A phenylalanine on a strand of a universal stress protein from Nitrososphaerota sat among several side chains of the starting nanobody (VHH). Beside this strand, the target offered a loop rich in aromatic residues and a helix mixing nonpolar and charged ones. All structures and binding effects described here were computed, not measured.

Target: MLIKFSLVITLIYFLSINYRYYIMEKIKTILVPMDGSKNSFKALTKAIFLAKKCNSSITALFVLHTAFDNPNMIYIPQTQNELKKVEKFLATAKTQVTKNSIKFKKEIVFGHEAKEIIDFAQKGKFDLIVIGARGRGTIKQMLLGSVSNTIVHSSQVPVLVIK

Starting nanobody: QVQLVESGGGLVQAGGSLRLSCAASGSISRFALVGWYRQAPGKQRELVAVIFSYGKTEYADSVEGRSTISSDNAKNTVYLQLSSLKPEDTAVYYCNALYREGPDSVLLDNYWGQGTQVTVSS

This is the structural model for those sequences.
Amino acid sequence: MLIKFSLVITLIYFLSINYRYYIMEKIKTILVPMDGSKNSFKALTKAIFLAKKCNSSITALFVLHTAFDNPNMIYIPQTQNELKKVEKFLATAKTQVTKNSIKFKKEIVFGHEAKEIIDFAQKGKFDLIVIGARGRGTIKQMLLGSVSNTIVHSSQVPVLVIK
Amino acid sequence: QVQLVESGGGLVQAGGSLRLSCAASGSISRFALVGWYRQAPGKQRELVAVIFSYGKTEYADSVEGRSTISSDNAKNTVYLQLSSLKPEDTAVYYCNALYREGPDSVLLDNYWGQGTQVTVSS
């Protein structure tokens, strides 16, 4: 386990103890970007743990990739079968969150994954982003997928990366 | 089934303005996105502007700074305001909507309007 991850959890816990009311108000909304991968569900599990401690709500965010056809028709490259799988894993996420008595929201946005996650978190004034270190298509040998790496470097909203 | 009806086209002098409307028979809050496209004679259809259900907008370079796309949920209508019109803006303008199959569904149905003519004279 990375010392940085353990230290972040410990710090949140200490702040909750010493300034309990203030910390509960500071971490009220947790954003969990999801792509249906094992790593995105690991991130959700940790977000549920934090939400229980901080009395937070969880928003699962799916970014539906958009592309332009030539010359300029916007389209959705994912097939209907791929989108049905998305609906299924978001339903699974809802069940996991709500069985823990945590308020759940599902949000779907369009565009480039990292950019849309950063923009959504900032515009929605989220207190924390909890994201998996790697997502779909990221090879196992990489420390961070391209989406997670961009979010860590560019987000003004605090980011917890789950390995 | 959703029907889209465009209106607000017509003849306008260069430098003038028009507001195009795309009225939908279904609830506009169920749209994932609505796009305005245009097709000039002999040209391929091209995107002009798009609005997403969560309020984000994007514009083609050719109309950026001269156009505004907006929605009115109470009227189930999406508007495209065009200003500083040029003869090159002459085209048939179409609205296109990706409509959610159910509340918060990621599954989408695609609908097109019949188009409205915009003619810009010098």

Numbering runs sequentially along each chain, rather than by an antibody scheme. The phenylalanine, target F110, was contacted from CDR1 and CDR2, while CDR3 lay against the helix around target E87. Each variant was built from the working design, the best so far, and compared with it.

## Variant 1: E58T, S105Y

E58T in CDR2 and S105Y in CDR3 were predicted to impair binding severely. E58 had only grazed target F68, whereas S105 had hydrogen-bonded to target E87. Tyrosine may have been too long to replace that small hydroxyl donor, but no reliable pose emerged to show it.

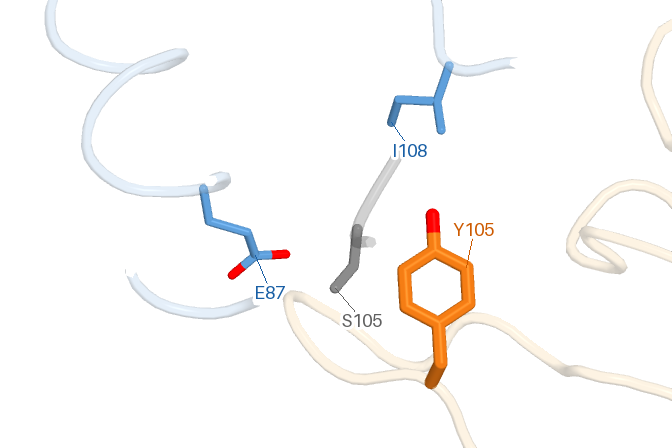
S105Y laid onto the earlier pose near target E87 and I108, with the old side chain gray, the new one orange and target residues blue. These views use one predicted model apiece and draw its polar contacts as dashes; the text follows the consensus of the predictions, so the two can differ.

## Variant 2: A32K, T57I, E101R, N110D

Together, these mutations were predicted to improve binding, and they entered the working design. In CDR1, A32 had simply rested on target F110. Lysine kept that contact, added packing and a backbone hydrogen bond at target I108, and formed a salt bridge with target E107. In CDR3, D110 met target Y75, while I57 (CDR2) and R101 (CDR3) made no lasting contact. Binder D104 also gained a salt bridge with target K94, so the credit could not be assigned to one mutation.

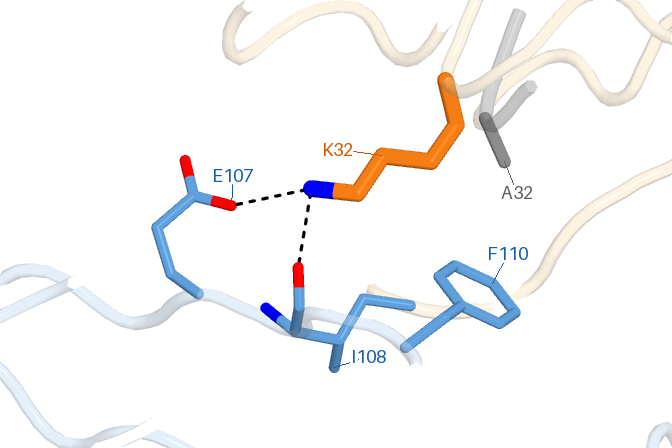
A32K beside target E107, I108 and F110.

## Variant 3: V50Y, D104W

A large predicted loss of binding followed V50Y in CDR2 and D104W in CDR3. V50 had packed against target F68, and D104 had paired with target K94 and K106. Lost charge pairing or crowding by the new rings could explain why the complex could no longer be modelled confidently.

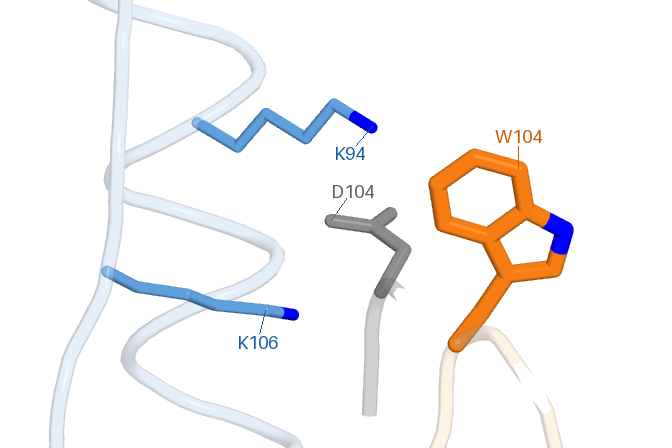
D104W laid onto the earlier pose near target K94 and K106.

## Variant 4: K32A, E58Y

K32A with E58Y left predicted binding essentially unchanged, and neither was kept. Alanine retained only the contact with target F110. Y58 still packed on target F68, added a hydrogen bond to its backbone, and removed a negative charge near target E116. Either the effects offset each other or neither mattered much.

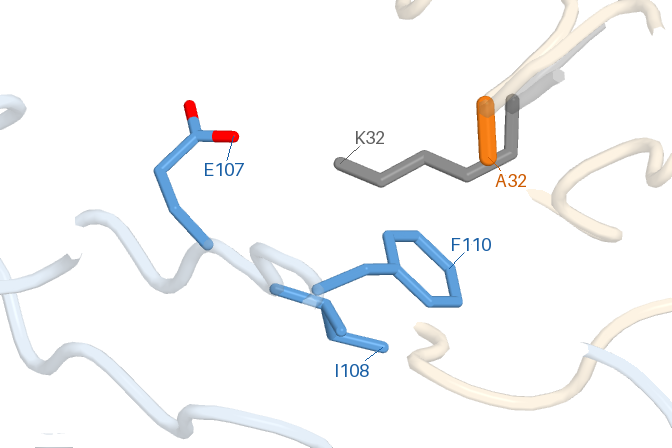
K32A beside target E107, I108 and F110.

## Variant 5: L33F, S105A

Binding was predicted to suffer greatly from L33F in CDR1 with S105A, leaving no trustworthy pose. L33 had lain against target F110, where a rigid ring may have fitted poorly. Alanine, though small, lacked the hydroxyl that had engaged target E87.

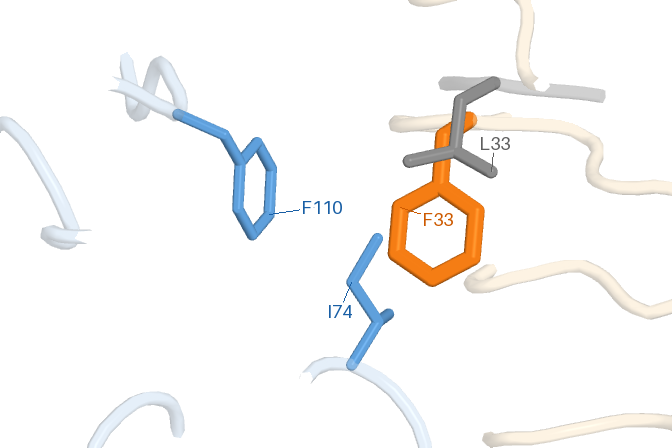
L33F near target I74 and F110.

## Variant 6: Y54N, E58Y, L98P, S105T

This combination was predicted to impair binding sharply and gave no dependable pose. In CDR2, Y54 had packed on target V109 and hydrogen-bonded to the F110 backbone; in CDR3, L98 had touched target Y75. Threonine preserved a hydroxyl at 105 but added a branch. Since E58Y had been tolerated in variant 4, the other mutations were likelier causes.

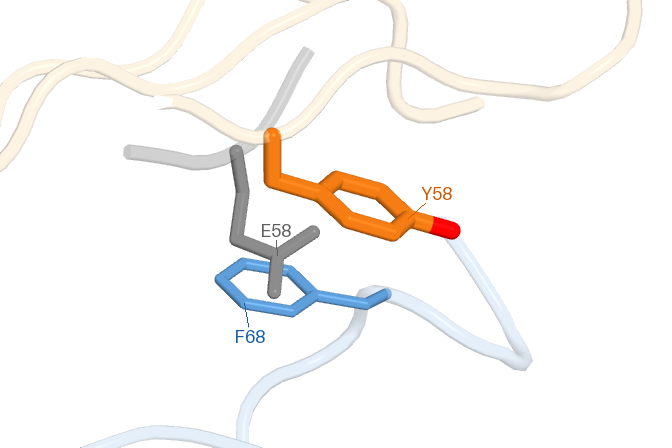
E58Y beside target F68.

## Variant 7: L33G, Y99R

L33G with Y99R in CDR3 was predicted to improve binding, and both joined the working design. Glycine gave up the leucine's packing on target F110, and neither tyrosine nor arginine at 99 held a steady target contact. The contacts did not explain the gain, though they showed that this packing was dispensable here.

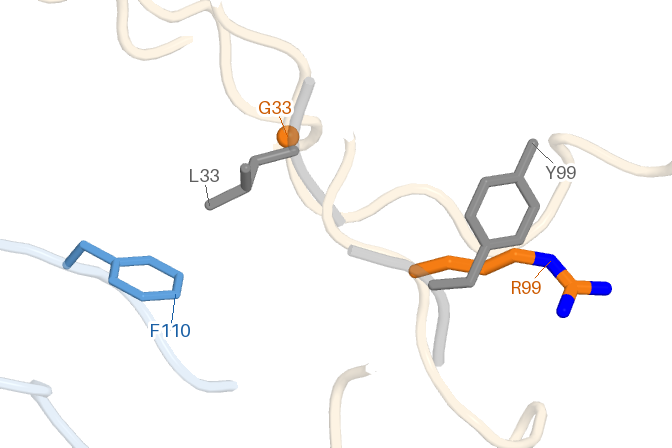
L33G and Y99R, shown with target F110.

## Variant 8: F52M, D104K

Pairing F52M in CDR2 with D104K was predicted to weaken binding drastically, and no convincing pose remained. F52 had packed against both target F68 and F110, a role that may suit a flat ring better than flexible methionine. Lysine at 104 replaced the partner of target K94 with a like charge, probably inviting repulsion.

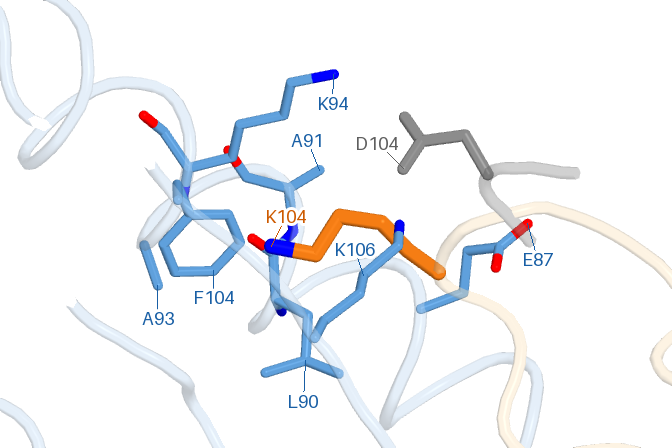
D104K laid onto the earlier pose near target E87, L90, K94 and K106.

## Variant 9: Y54V, L98P, D104E, S105Y

Predicted binding fell steeply with these mutations, and the model found no secure pose. They altered the residues contacting target V109, Y75, K94 and E87, respectively. Glutamate conserved the charge at 104, but amid so many changes its suitability could not be judged.

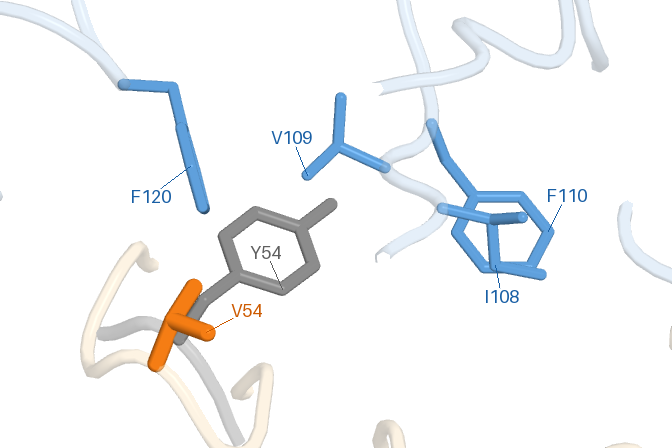
Y54V laid onto the earlier pose near target I108, V109 and F110.

## Variant 10: G55D, K56R, D104T, V106P

These changes to CDR2 and CDR3 were predicted to impair binding heavily, leaving the pose unresolved. G55 had brushed target K123, and K56 had paired with target E116. Binder V106 had nestled between helix and strand, against target V86 and I108, with its backbone hydrogen-bonded to E87. Proline lacks the amide hydrogen for such a bond, and threonine at 104 lacked the charge to pair with target K94.

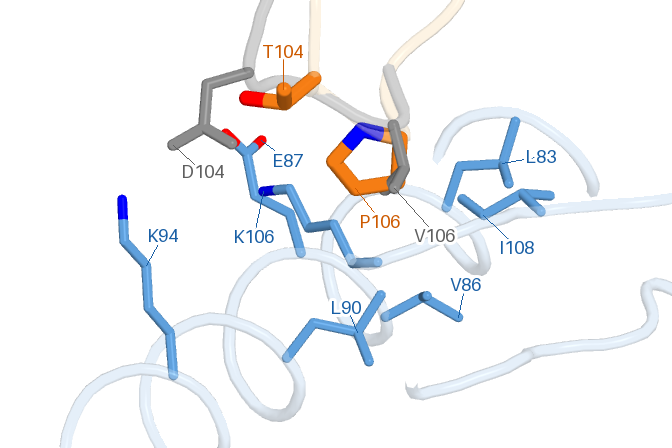
V106P and D104T near target V86, E87, K94, K106 and I108.

## Variant 11: L107E, L108Y

In CDR3, L107E and L108Y were predicted to impair binding markedly. L107 had covered target L83, K84 and E87; glutamate packed only on K84 and brought a like charge close to E87. Y108 still touched target L83 but lost the leucine's packing on Y75 and F110 and its backbone hydrogen bonds to Y75 and Q80. Leucines apparently suited this surface better.

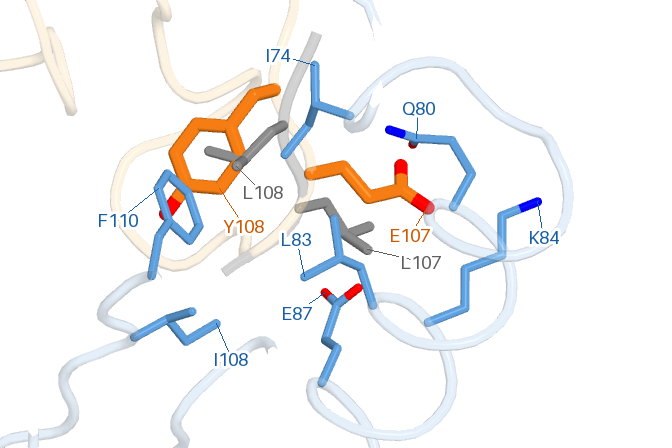
L108Y and L107E near target Q80, L83, K84, E87 and F110.

## Variant 12: G55D, S105W

G55D combined with S105W brought a major predicted decline in binding, without a credible pose. Aspartate might have complemented nearby target K123 but restricted a flexible backbone position. Tryptophan put a bulky ring where serine had bonded to target E87.

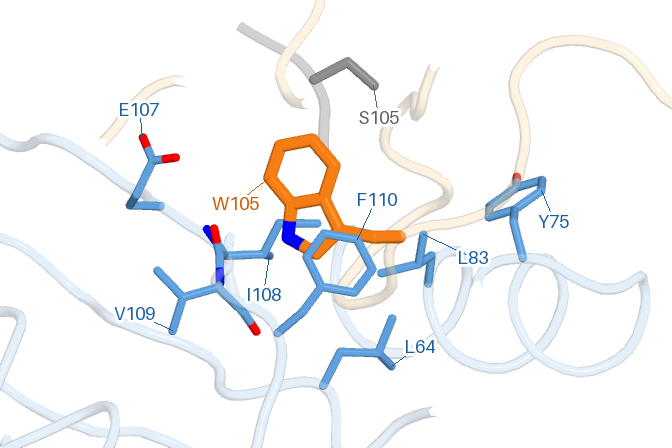
S105W laid onto the earlier pose near target Y75, L83, I108 and F110.

## Variant 13: Y54V, L107F

The prediction for Y54V with L107F was much poorer binding, with no reliable placement. Valine shortened the side chain that had met target V109. Phenylalanine kept 107 nonpolar, but may have matched the helix at target L83 and K84 less well.

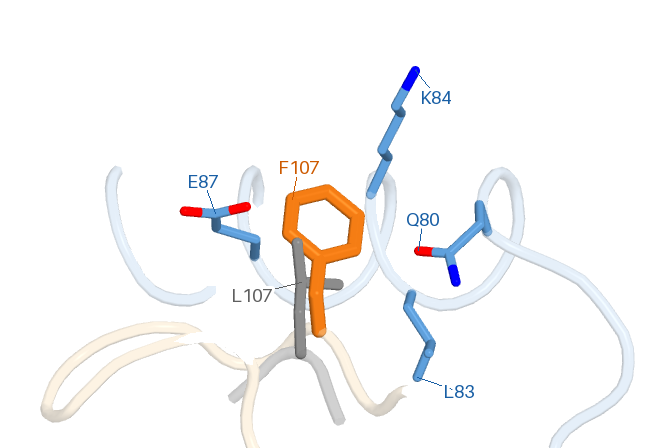
L107F near target Q80, L83, K84 and E87.

## Variant 14: Y54W, K56I

Y54W and K56I were predicted to impair binding substantially. Tryptophan packed on target V109 and F110 and made hydrogen bonds with E116 and K123, but lost tyrosine's bond to the F110 backbone. Isoleucine gave up lysine's bond to that backbone and its salt bridge with E116. The new contacts apparently could not replace these polar ones.

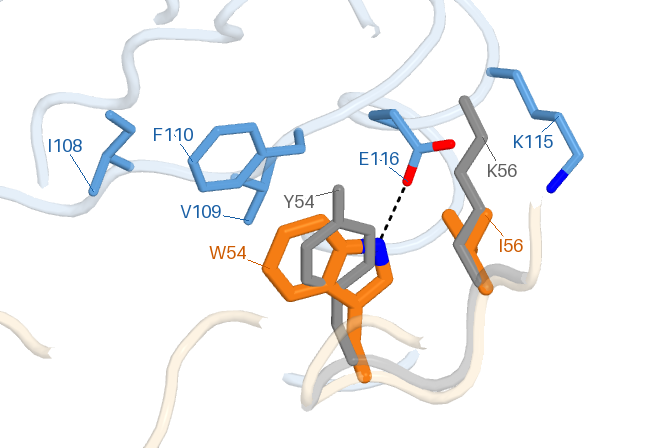
Y54W and K56I near target V109, F110, K115 and E116, with the old binder laid onto the new pose.

## Variant 15: Y54Q, L98V

With Y54Q and L98V, predicted binding was far weaker. Glutamine preserved tyrosine's contacts with target V109 and F110, but the shorter V98 no longer reached target Y75. Binder K56 also lost its bond to the F110 backbone, and framework Y37 and Q44 left target I74 and N72, suggesting a wider loosening.

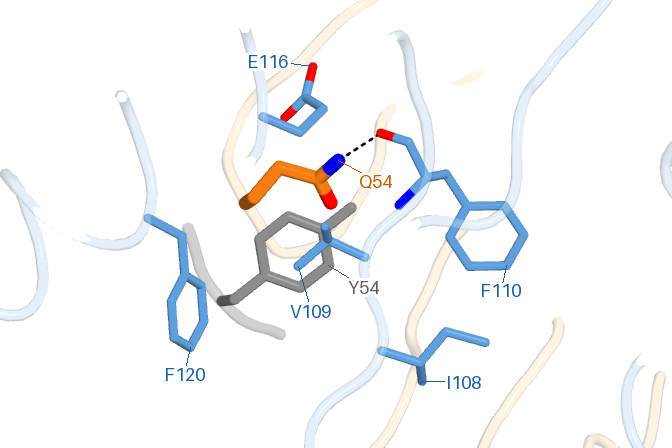
Y54Q near target V109, F110 and E116.

## Variant 16: K32R, L108I

Though chemically conservative, K32R and L108I were predicted to impair binding greatly. Arginine kept the salt bridge with target E107 and the bond to I108, but lost packing on I108 and F110. Isoleucine retained target L83 and Q80 and met I76, yet left Y75 and F110. Side-chain shape seemed to matter even with charge and hydrophobicity conserved.

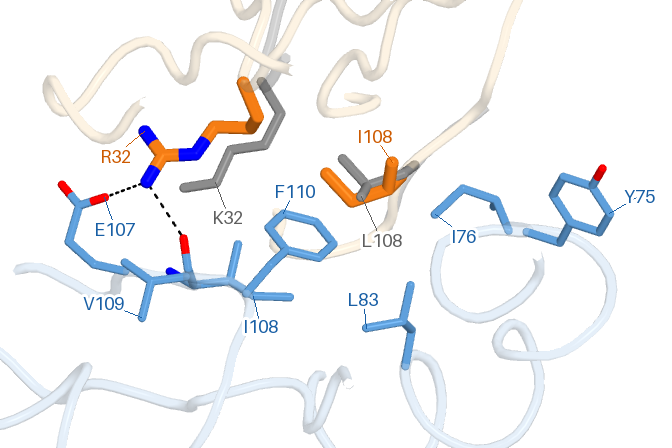
L108I and K32R near target Y75, I76, L83, E107 and F110.

## The resulting design

Variant 7 was the best overall, carrying A32K, L33G, T57I, Y99R, E101R and N110D. It was predicted to bind far better than the start, with moderate confidence in the modelled interface.

Final nanobody: QVQLVESGGGLVQAGGSLRLSCAASGSISRFKGVGWYRQAPGKQRELVAVIFSYGKIEYADSVEGRSTISSDNAKNTVYLQLSSLKPEDTAVYYCNALRRRGPDSVLLDDYWGQGTQVTVSS

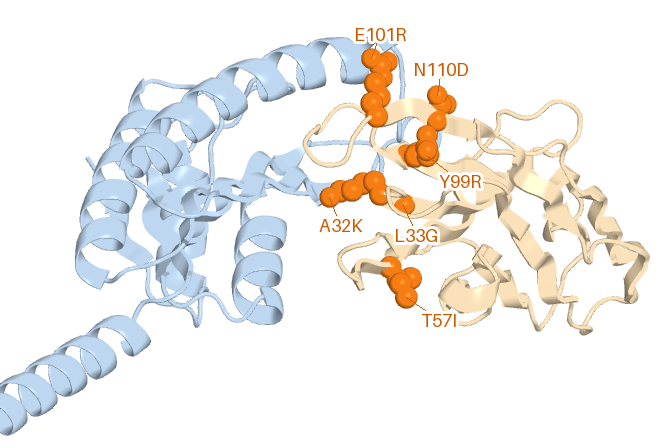
The final complex, with the target pale blue, the binder pale orange and side chains differing from the start as orange spheres.

Because mutations always came in groups, individual preferences remained inferences. Around target F110 and its neighbors, the predictions favored an aromatic F52, tyrosine at 54 and a lysine at 56 reaching target E116. Lysine at 32 complemented target E107, although alanine was tolerated alongside E58Y, and position 33 needed no side chain.

Along the helix, they favored an acidic D104 facing target K94, a small hydroxyl at S105 for target E87, and aliphatic V106, L107 and L108, with L98 against target Y75. They argued against bulky rings at 104 and 105, proline at 98 or 106, like charges beside target K94 or E87, and even similar substitutes that gave up packing on target Y75 and F110.